# Nanobody substitutions at the interface with a RelE/StbE toxin

The target is an addiction module toxin of the RelE/StbE family, from Pseudomonadota.

Target sequence: MKRLQWDDRALADLEDIATYLAADSPNAARRVVGDIRAVALLLETSPLFGRKTSKPLVRKLVLFRRPYILTYAVEGDEVRILSVIHQRRNRH

Starting nanobody, numbered sequentially rather than by an antibody scheme: DVQLVESGGGLVQPGGSLRLSCAASESIIRGNIMAWYRQGPGEQRELVAVIDGGGSTLYADSVKGRFTISRDNAKNMVYLLMSNLRPEDTAVYYCNRNSPGPWGQGTQVTVSS

A model of the two together, with the target as the first chain:
Amino acid sequence: MKRLQWDDRALADLEDIATYLAADSPNAARRVVGDIRAVALLLETSPLFGRKTSKPLVRKLVLFRRPYILTYAVEGDEVRILSVIHQRRNRH
Amino acid sequence: DVQLVESGGGLVQPGGSLRLSCAASESIIRGNIMAWYRQGPGEQRELVAVIDGGGSTLYADSVKGRFTISRDNAKNMVYLLMSNLRPEDTAVYYCNRNSPGPWGQGTQVTVSS
């Protein structure tokens, strides 16, 4: 089991997502941020769930249908969330 | 007090399908992220599929396109529809919420010709 930590950048990313969503729907903002946090917690027991990247310790996880990309590193006893980025709506 | 009951496992041929069910109390299922895990012989438990309270899903690469997780909040049920099953899918399957907690007995899935 790994210990989950959030980099300052990842925490700022979450705040940006919450602010953006809350402009239209405070309930949607709470739900999305809560879901991102809950999925991140699953990485404590399943750190290899995300896909490998070109950096051997860094993985990414595409979250749900509104793709947020959660980038994280697995080092020693830690899972460190590095960033959470909302992919723009040009994915179609 | 049993909080989660998995069912629907069995013996199936490669290429076959099964639907697993997870029954739990409303307090466990409603509003929570739910997940299916599996554990093969001599292996560690691995996360297979995740569904959030709004119905959005995530899958391990090994099952993507073959497995579908779903939920029925009115019945306090979570399901795993497994299609195009392969021998490497043989495992005991467990349902749980998004944190480590008491595990159920699981349901055995065996894919064998």

All structures and effects on binding here are computed, not measured.

## The CDR2 edge and target Phe64

Round 1 is Ser56Ala, and the modeled complex is about as stable as that of the parent, meaning the best design so far. In CDR2, Ser56 only grazes target Phe64, whereas alanine rests against it. Binder Asn98 also picks up target Ala38, while binder Leu58 loses target Val39. These small shifts may cancel, and serine stays.

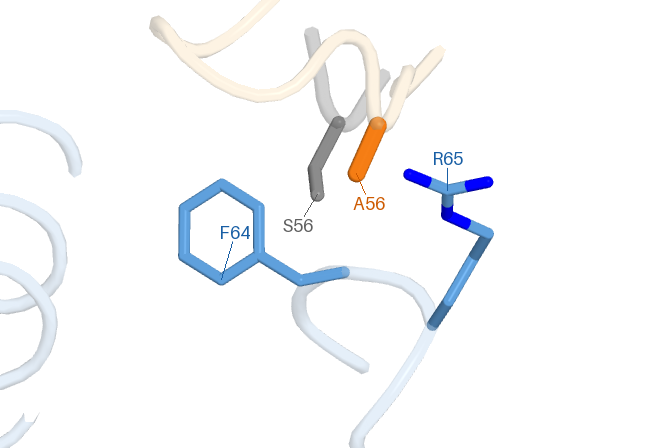
Ser56Ala beside target Phe64 and Arg65, with the old side chain gray, the new one orange and target residues blue. Here and below, any dashes link polar atoms that lie close in one sampled model; a bond that most other predictions lack is treated as absent in the text.

## CDR1 and CDR3 against target Ala38 and Leu42

In round 2, predicted affinity after Ile33Arg is reduced. The parent's Ile33, in CDR1, lies against Ala38 on a target helix. The arginine variant cannot be placed reliably, so I can only infer that a long, charged side chain suits this nonpolar spot poorly.

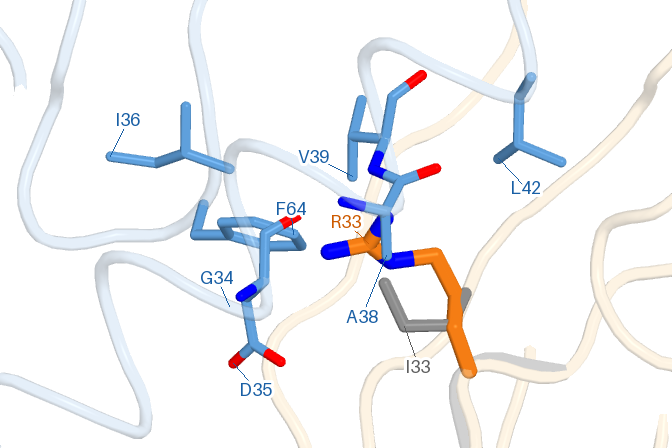
Ile33Arg laid onto the parent's pose, near target Asp35, Ala38, Val39 and Leu42.

Round 3, Asn98Leu, gives a worse predicted binder. Asn98 in CDR3 touches target Leu42, so leucine might seem a natural partner, yet the variant's binding mode is uncertain. A hydrophobic neighbor does not guarantee room for a branched hydrocarbon.

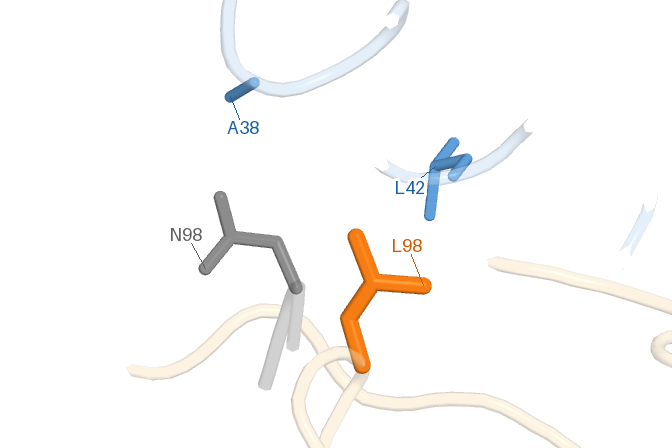
Asn98Leu with target Ala38 and Leu42.

When Ile33Tyr is modeled in round 4, the complex is destabilized. Isoleucine's contact with target Ala38 gives way to an arrangement too uncertain to interpret. Like arginine, the aromatic ring may be too large to sit against the helix.

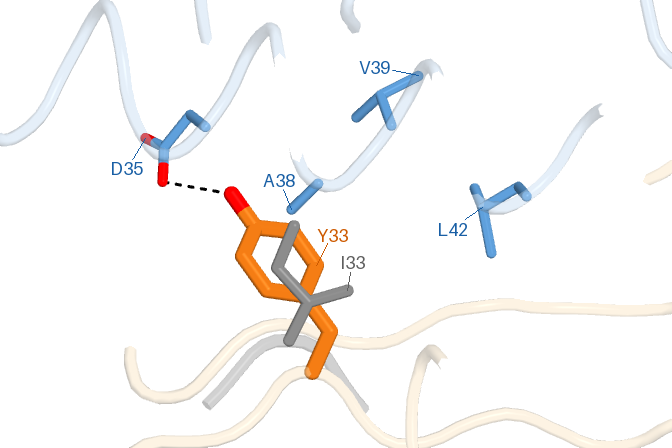
Ile33Tyr with target Asp35, Ala38, Val39 and Leu42.

Predicted affinity after Asn98Tyr, in round 5, is sharply reduced. The parent's asparagine meets target Leu42, but the tyrosine variant has no dependable placement. Since it fares worse than leucine, bulk is a plausible problem here.

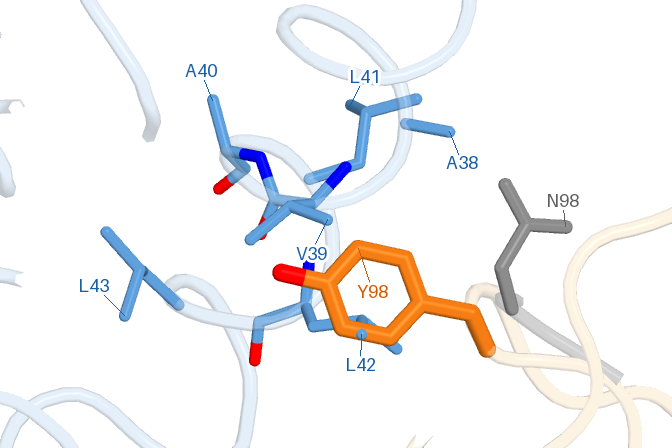
Asn98Tyr superimposed on the parent's pose, beside target Ala38, Leu41 and Leu42.

Round 6, Ile33Thr, yields a much worse binder in the prediction. Threonine keeps isoleucine's branching but is shorter and more polar, and no trustworthy pose emerges. All the variants at this position suggest that the surface around target Ala38 prefers a medium-sized aliphatic group, and Ile33 stays.

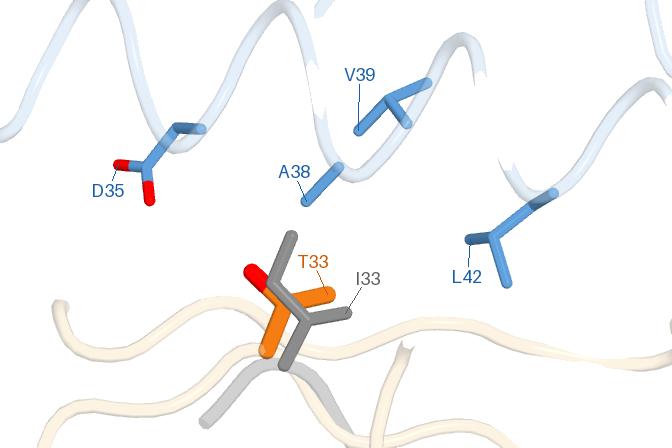
Ile33Thr facing target Asp35, Ala38, Val39 and Leu42.

With Asn98Ser in round 7, the modeled complex is essentially unaffected. Serine touches target Leu42 as asparagine does, although binder Leu58 loses target Val39. Position 98 seems to tolerate small polar residues better than larger, greasier ones. The starting sequence remains the parent.

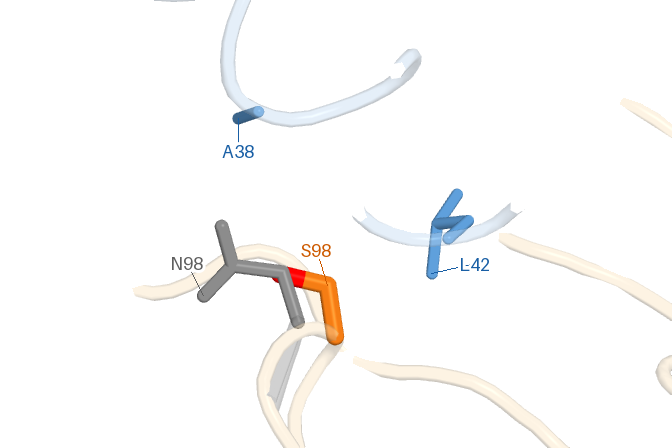
Asn98Ser next to target Ala38 and Leu42.

## CDR2, target Asp35 and the adjoining hydrophobic patch

In round 8, predicted affinity after Gly53Thr is greatly improved. Glycine makes no consistent contact with the target. Threonine sits against target Asp35 and hydrogen bonds to it through both backbone and side chain. A hydroxyl held close to the main chain probably lets the two grip the carboxylate together. This variant becomes the parent.

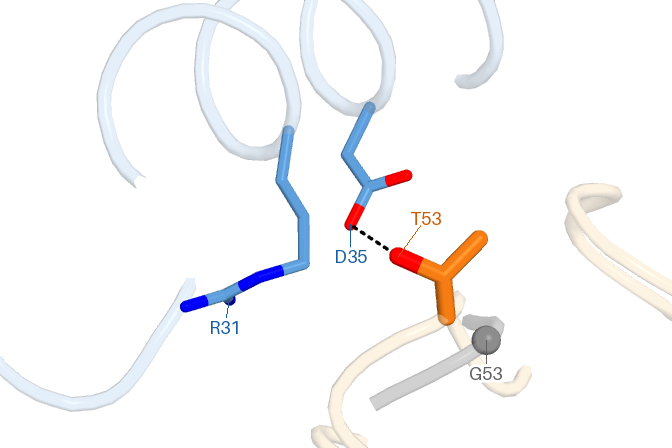
Gly53Thr with target Arg31 and Asp35.

Round 9, Asp52Lys, makes a far worse predicted binder. Binder Asp52 touches target Asp35 and Phe64, putting like charges close together. Reversing the charge sounds helpful, but the lysine variant cannot be positioned with confidence. Its length may outweigh any electrostatic benefit.

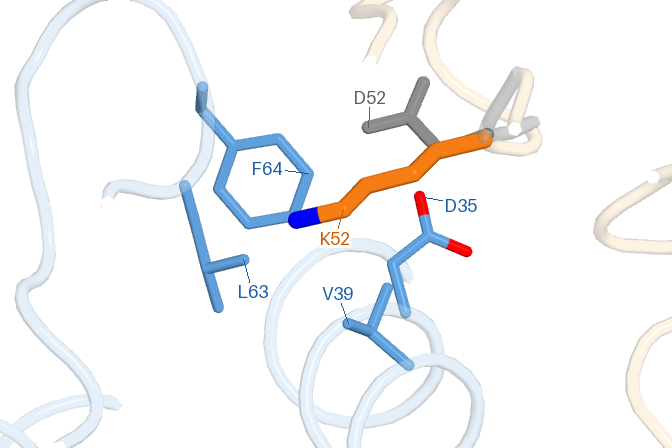
Asp52Lys laid onto the parent's pose, among target Asp35, Val39, Leu63 and Phe64.

When Leu58Asp is modeled in round 10, the complex is strongly destabilized. Leu58 in CDR2 nestles among target Val39, Phe49 and Leu63, while the aspartate variant has no reliable pose. The likely cost is losing hydrophobic contact and forcing a charge onto a nonpolar patch.

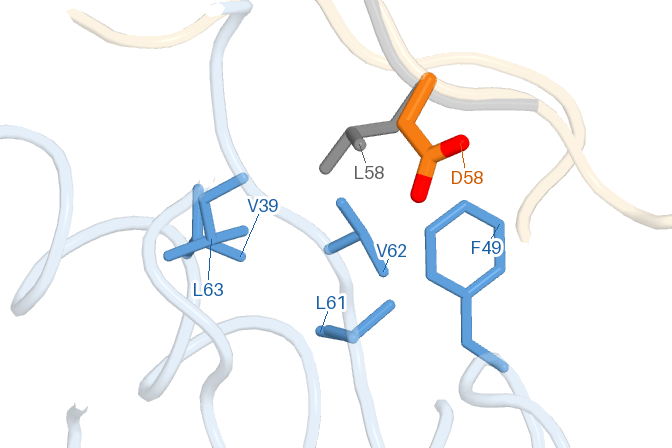
Leu58Asp overlaid on the parent's pose, with target Val39, Phe49 and Leu63.

Computed affinity after Thr53Gln, in round 11, falls steeply. Glutamine still hydrogen bonds to target Asp35, but threonine's backbone bond and close fit are gone, and a contact between binder Pro100 and target Met1 does not compensate. Apparently it matters how near the backbone the donor sits.

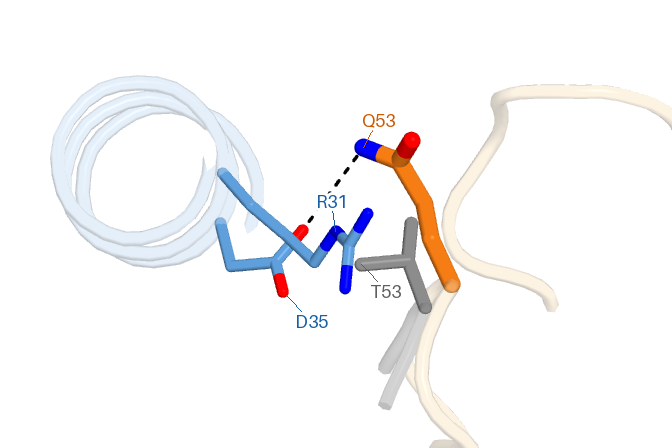
Thr53Gln beside target Arg31 and Asp35.

Round 12, Thr53Lys, gives a much worse predicted binder. Despite its complementary charge, lysine replaces threonine's hold on target Asp35 with no lasting contact. Binder Asp52 also loses its packing against that aspartate, though binder Pro100 reaches target Met1. A long, flexible chain seems unable to anchor the loop, so Thr53 stays.

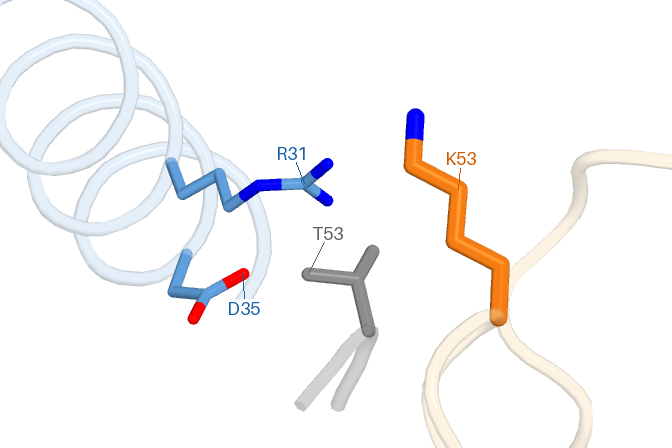
Thr53Lys near target Arg31 and Asp35.

With Asp52Thr in round 13, the modeled complex is stabilized. Threonine keeps the contacts with target Asp35 and Phe64 and exchanges the like-charge pairing for a hydrogen bond to Asp35. The backbone of binder Gly54 also bonds to that aspartate, and binder Asp61 comes to rest against target Arg51. Relieving repulsion without adding bulk probably explains the gain. The parent now carries Asp52Thr + Gly53Thr.

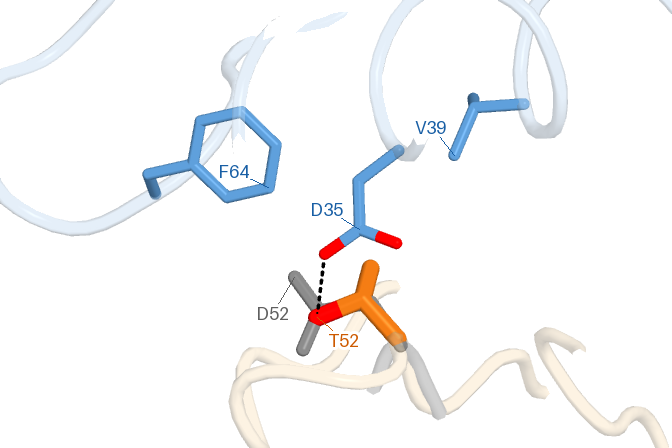
Asp52Thr with target Asp35, Val39 and Phe64.

In round 14, predicted affinity after Thr52Ile is greatly reduced. Isoleucine still touches target Asp35 and Phe64 but has no hydroxyl to donate a hydrogen bond. Binder Thr53 and Gly54 lose their backbone bonds to Asp35, and Thr53 no longer fits closely against it. The larger side chain may be nudging the loop away.

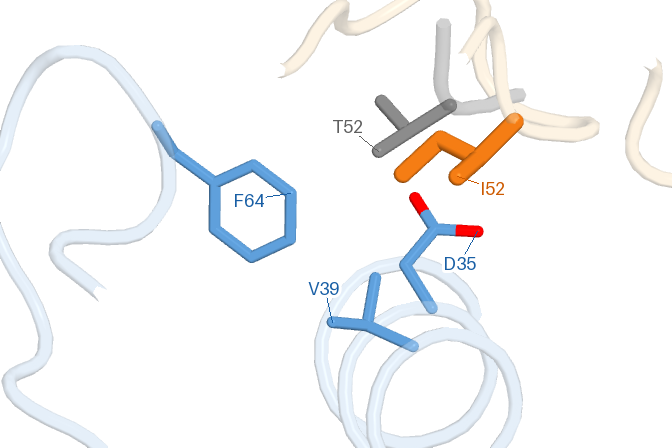
Thr52Ile among target Asp35, Val39 and Phe64.

## CDR3 near target Met1 and Glu44

Round 15, Pro100Lys, produces a better predicted binder. In this parent, proline has no persistent target contact, whereas lysine lies along target Met1 and forms a salt bridge with target Glu44. Binder Ser99 now touches and hydrogen bonds to target Thr45, and binder Thr53 reaches target Arg31. In exchange, binder Thr52 and Gly54 lose their hydrogen bonds to target Asp35, and binder Asn98 leaves target Leu42. Both the new charge pair and release from proline's rigid backbone may contribute. Lys100 is carried forward.

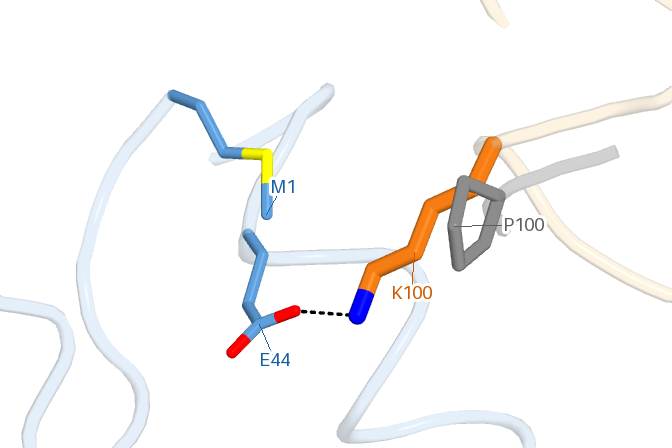
Pro100Lys with target Met1 and Glu44.

## CDR2 from target Arg31 to Leu63

When Thr53Ile is modeled in round 16, the complex is destabilized. Isoleucine keeps the backbone bond and contact with target Asp35, but loses the side-chain bond and the contact with target Arg31. Binder Thr52 and Gly54 regain their bonds to Asp35, while binder Ile33 loses target Asp35 and Val39. A threonine-like branched shape may explain why the penalty is milder than for glutamine or lysine.

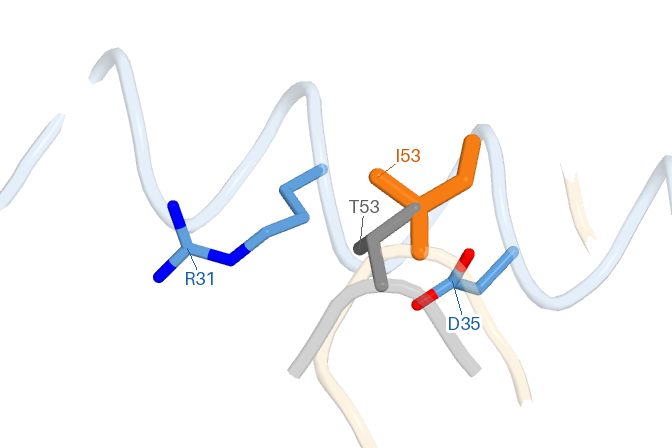
Thr53Ile facing target Arg31 and Asp35.

Expected affinity after Thr52Arg, in round 17, drops sharply. Arginine keeps threonine's contacts with target Asp35 and Phe64 and even adds a salt bridge to Asp35. However, binder Thr53 loses its hydrogen bonds to that aspartate and its contact with target Arg31. The salt bridge appears to displace something more valuable.

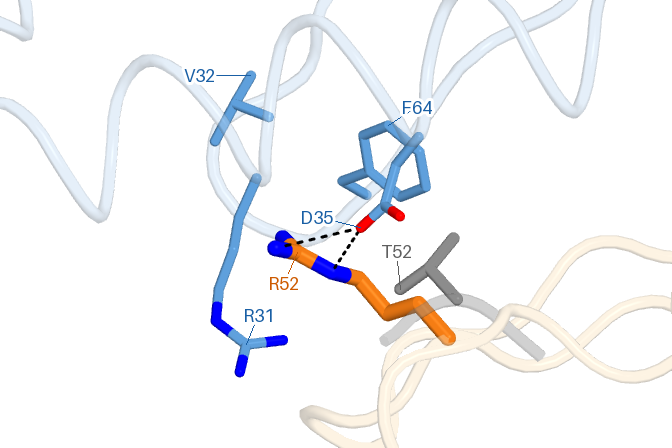
Thr52Arg with target Arg31, Val32, Asp35 and Phe64.

Round 18, Leu58Trp, gives a far worse predicted binder. Tryptophan retains leucine's contacts with target Val39, Phe49 and Leu63, adds target Leu61 and hydrogen bonds to the backbone of target Val62. Only the contact between binder Thr53 and target Arg31 is lost, so the contacts do not explain a drop this large. Leu58 stays.

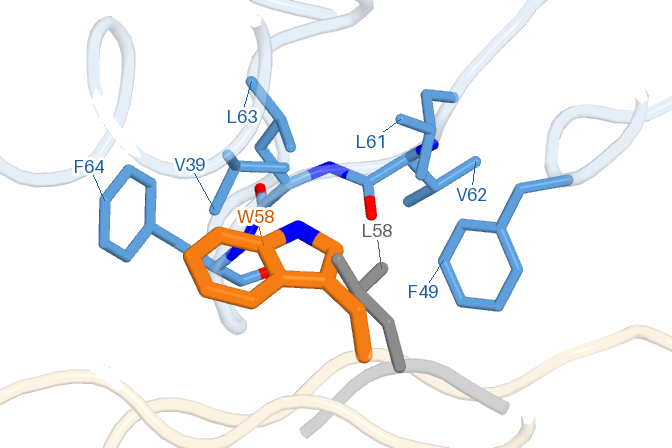
Leu58Trp among target Val39, Phe49, Leu61, Val62 and Leu63.

## The interface as a whole

The best design in the series is Asp52Thr + Gly53Thr + Pro100Lys. It is predicted to bind far better than the starting nanobody, and its interface is modeled with confidence.

Final sequence: DVQLVESGGGLVQPGGSLRLSCAASESIIRGNIMAWYRQGPGEQRELVAVITTGGSTLYADSVKGRFTISRDNAKNMVYLLMSNLRPEDTAVYYCNRNSKGPWGQGTQVTVSS

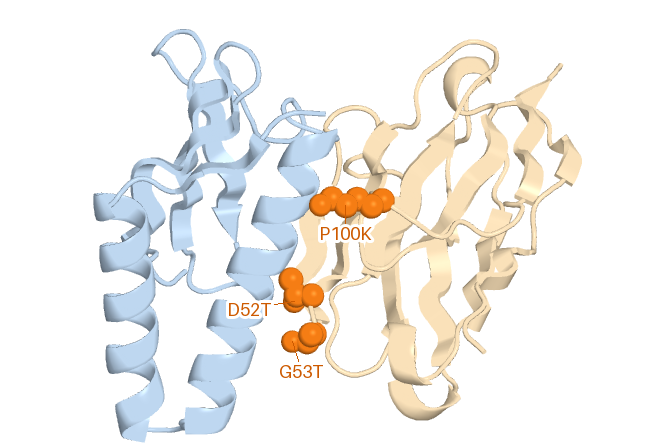
The whole final complex, with the target pale blue, the binder pale orange and the side chains from Asp52Thr + Gly53Thr + Pro100Lys as orange spheres.

The predictions favor compact, neutral hydrogen-bond donors around target Asp35. Threonine at binder position 53 brings the largest gain, engaging the aspartate through side chain and backbone, and threonine at 52 removes a like charge while keeping contact with target Phe64. Positive charge is favored at binder position 100, where lysine reaches target Glu44 and neighboring Ser99 bonds to target Thr45.

On the target's nonpolar surface, the predictions favor medium-sized aliphatic residues: binder Ile33 against Ala38, Val39 and Leu42, and binder Leu58 against Val39, Phe49 and Leu63. Binder Leu47, Val50 and Ala60 also cover target Phe49, though no round tests them. Binder position 56 accepts serine or alanine, and 98 accepts asparagine or serine.

The binder substitutions to avoid, on these predictions, are large or polar residues at 33, aspartate or tryptophan at 58, and bulky hydrophobic ones at 98. At 52 and 53, avoid long or purely nonpolar side chains, even a lysine or arginine whose charge looks ideal for target Asp35.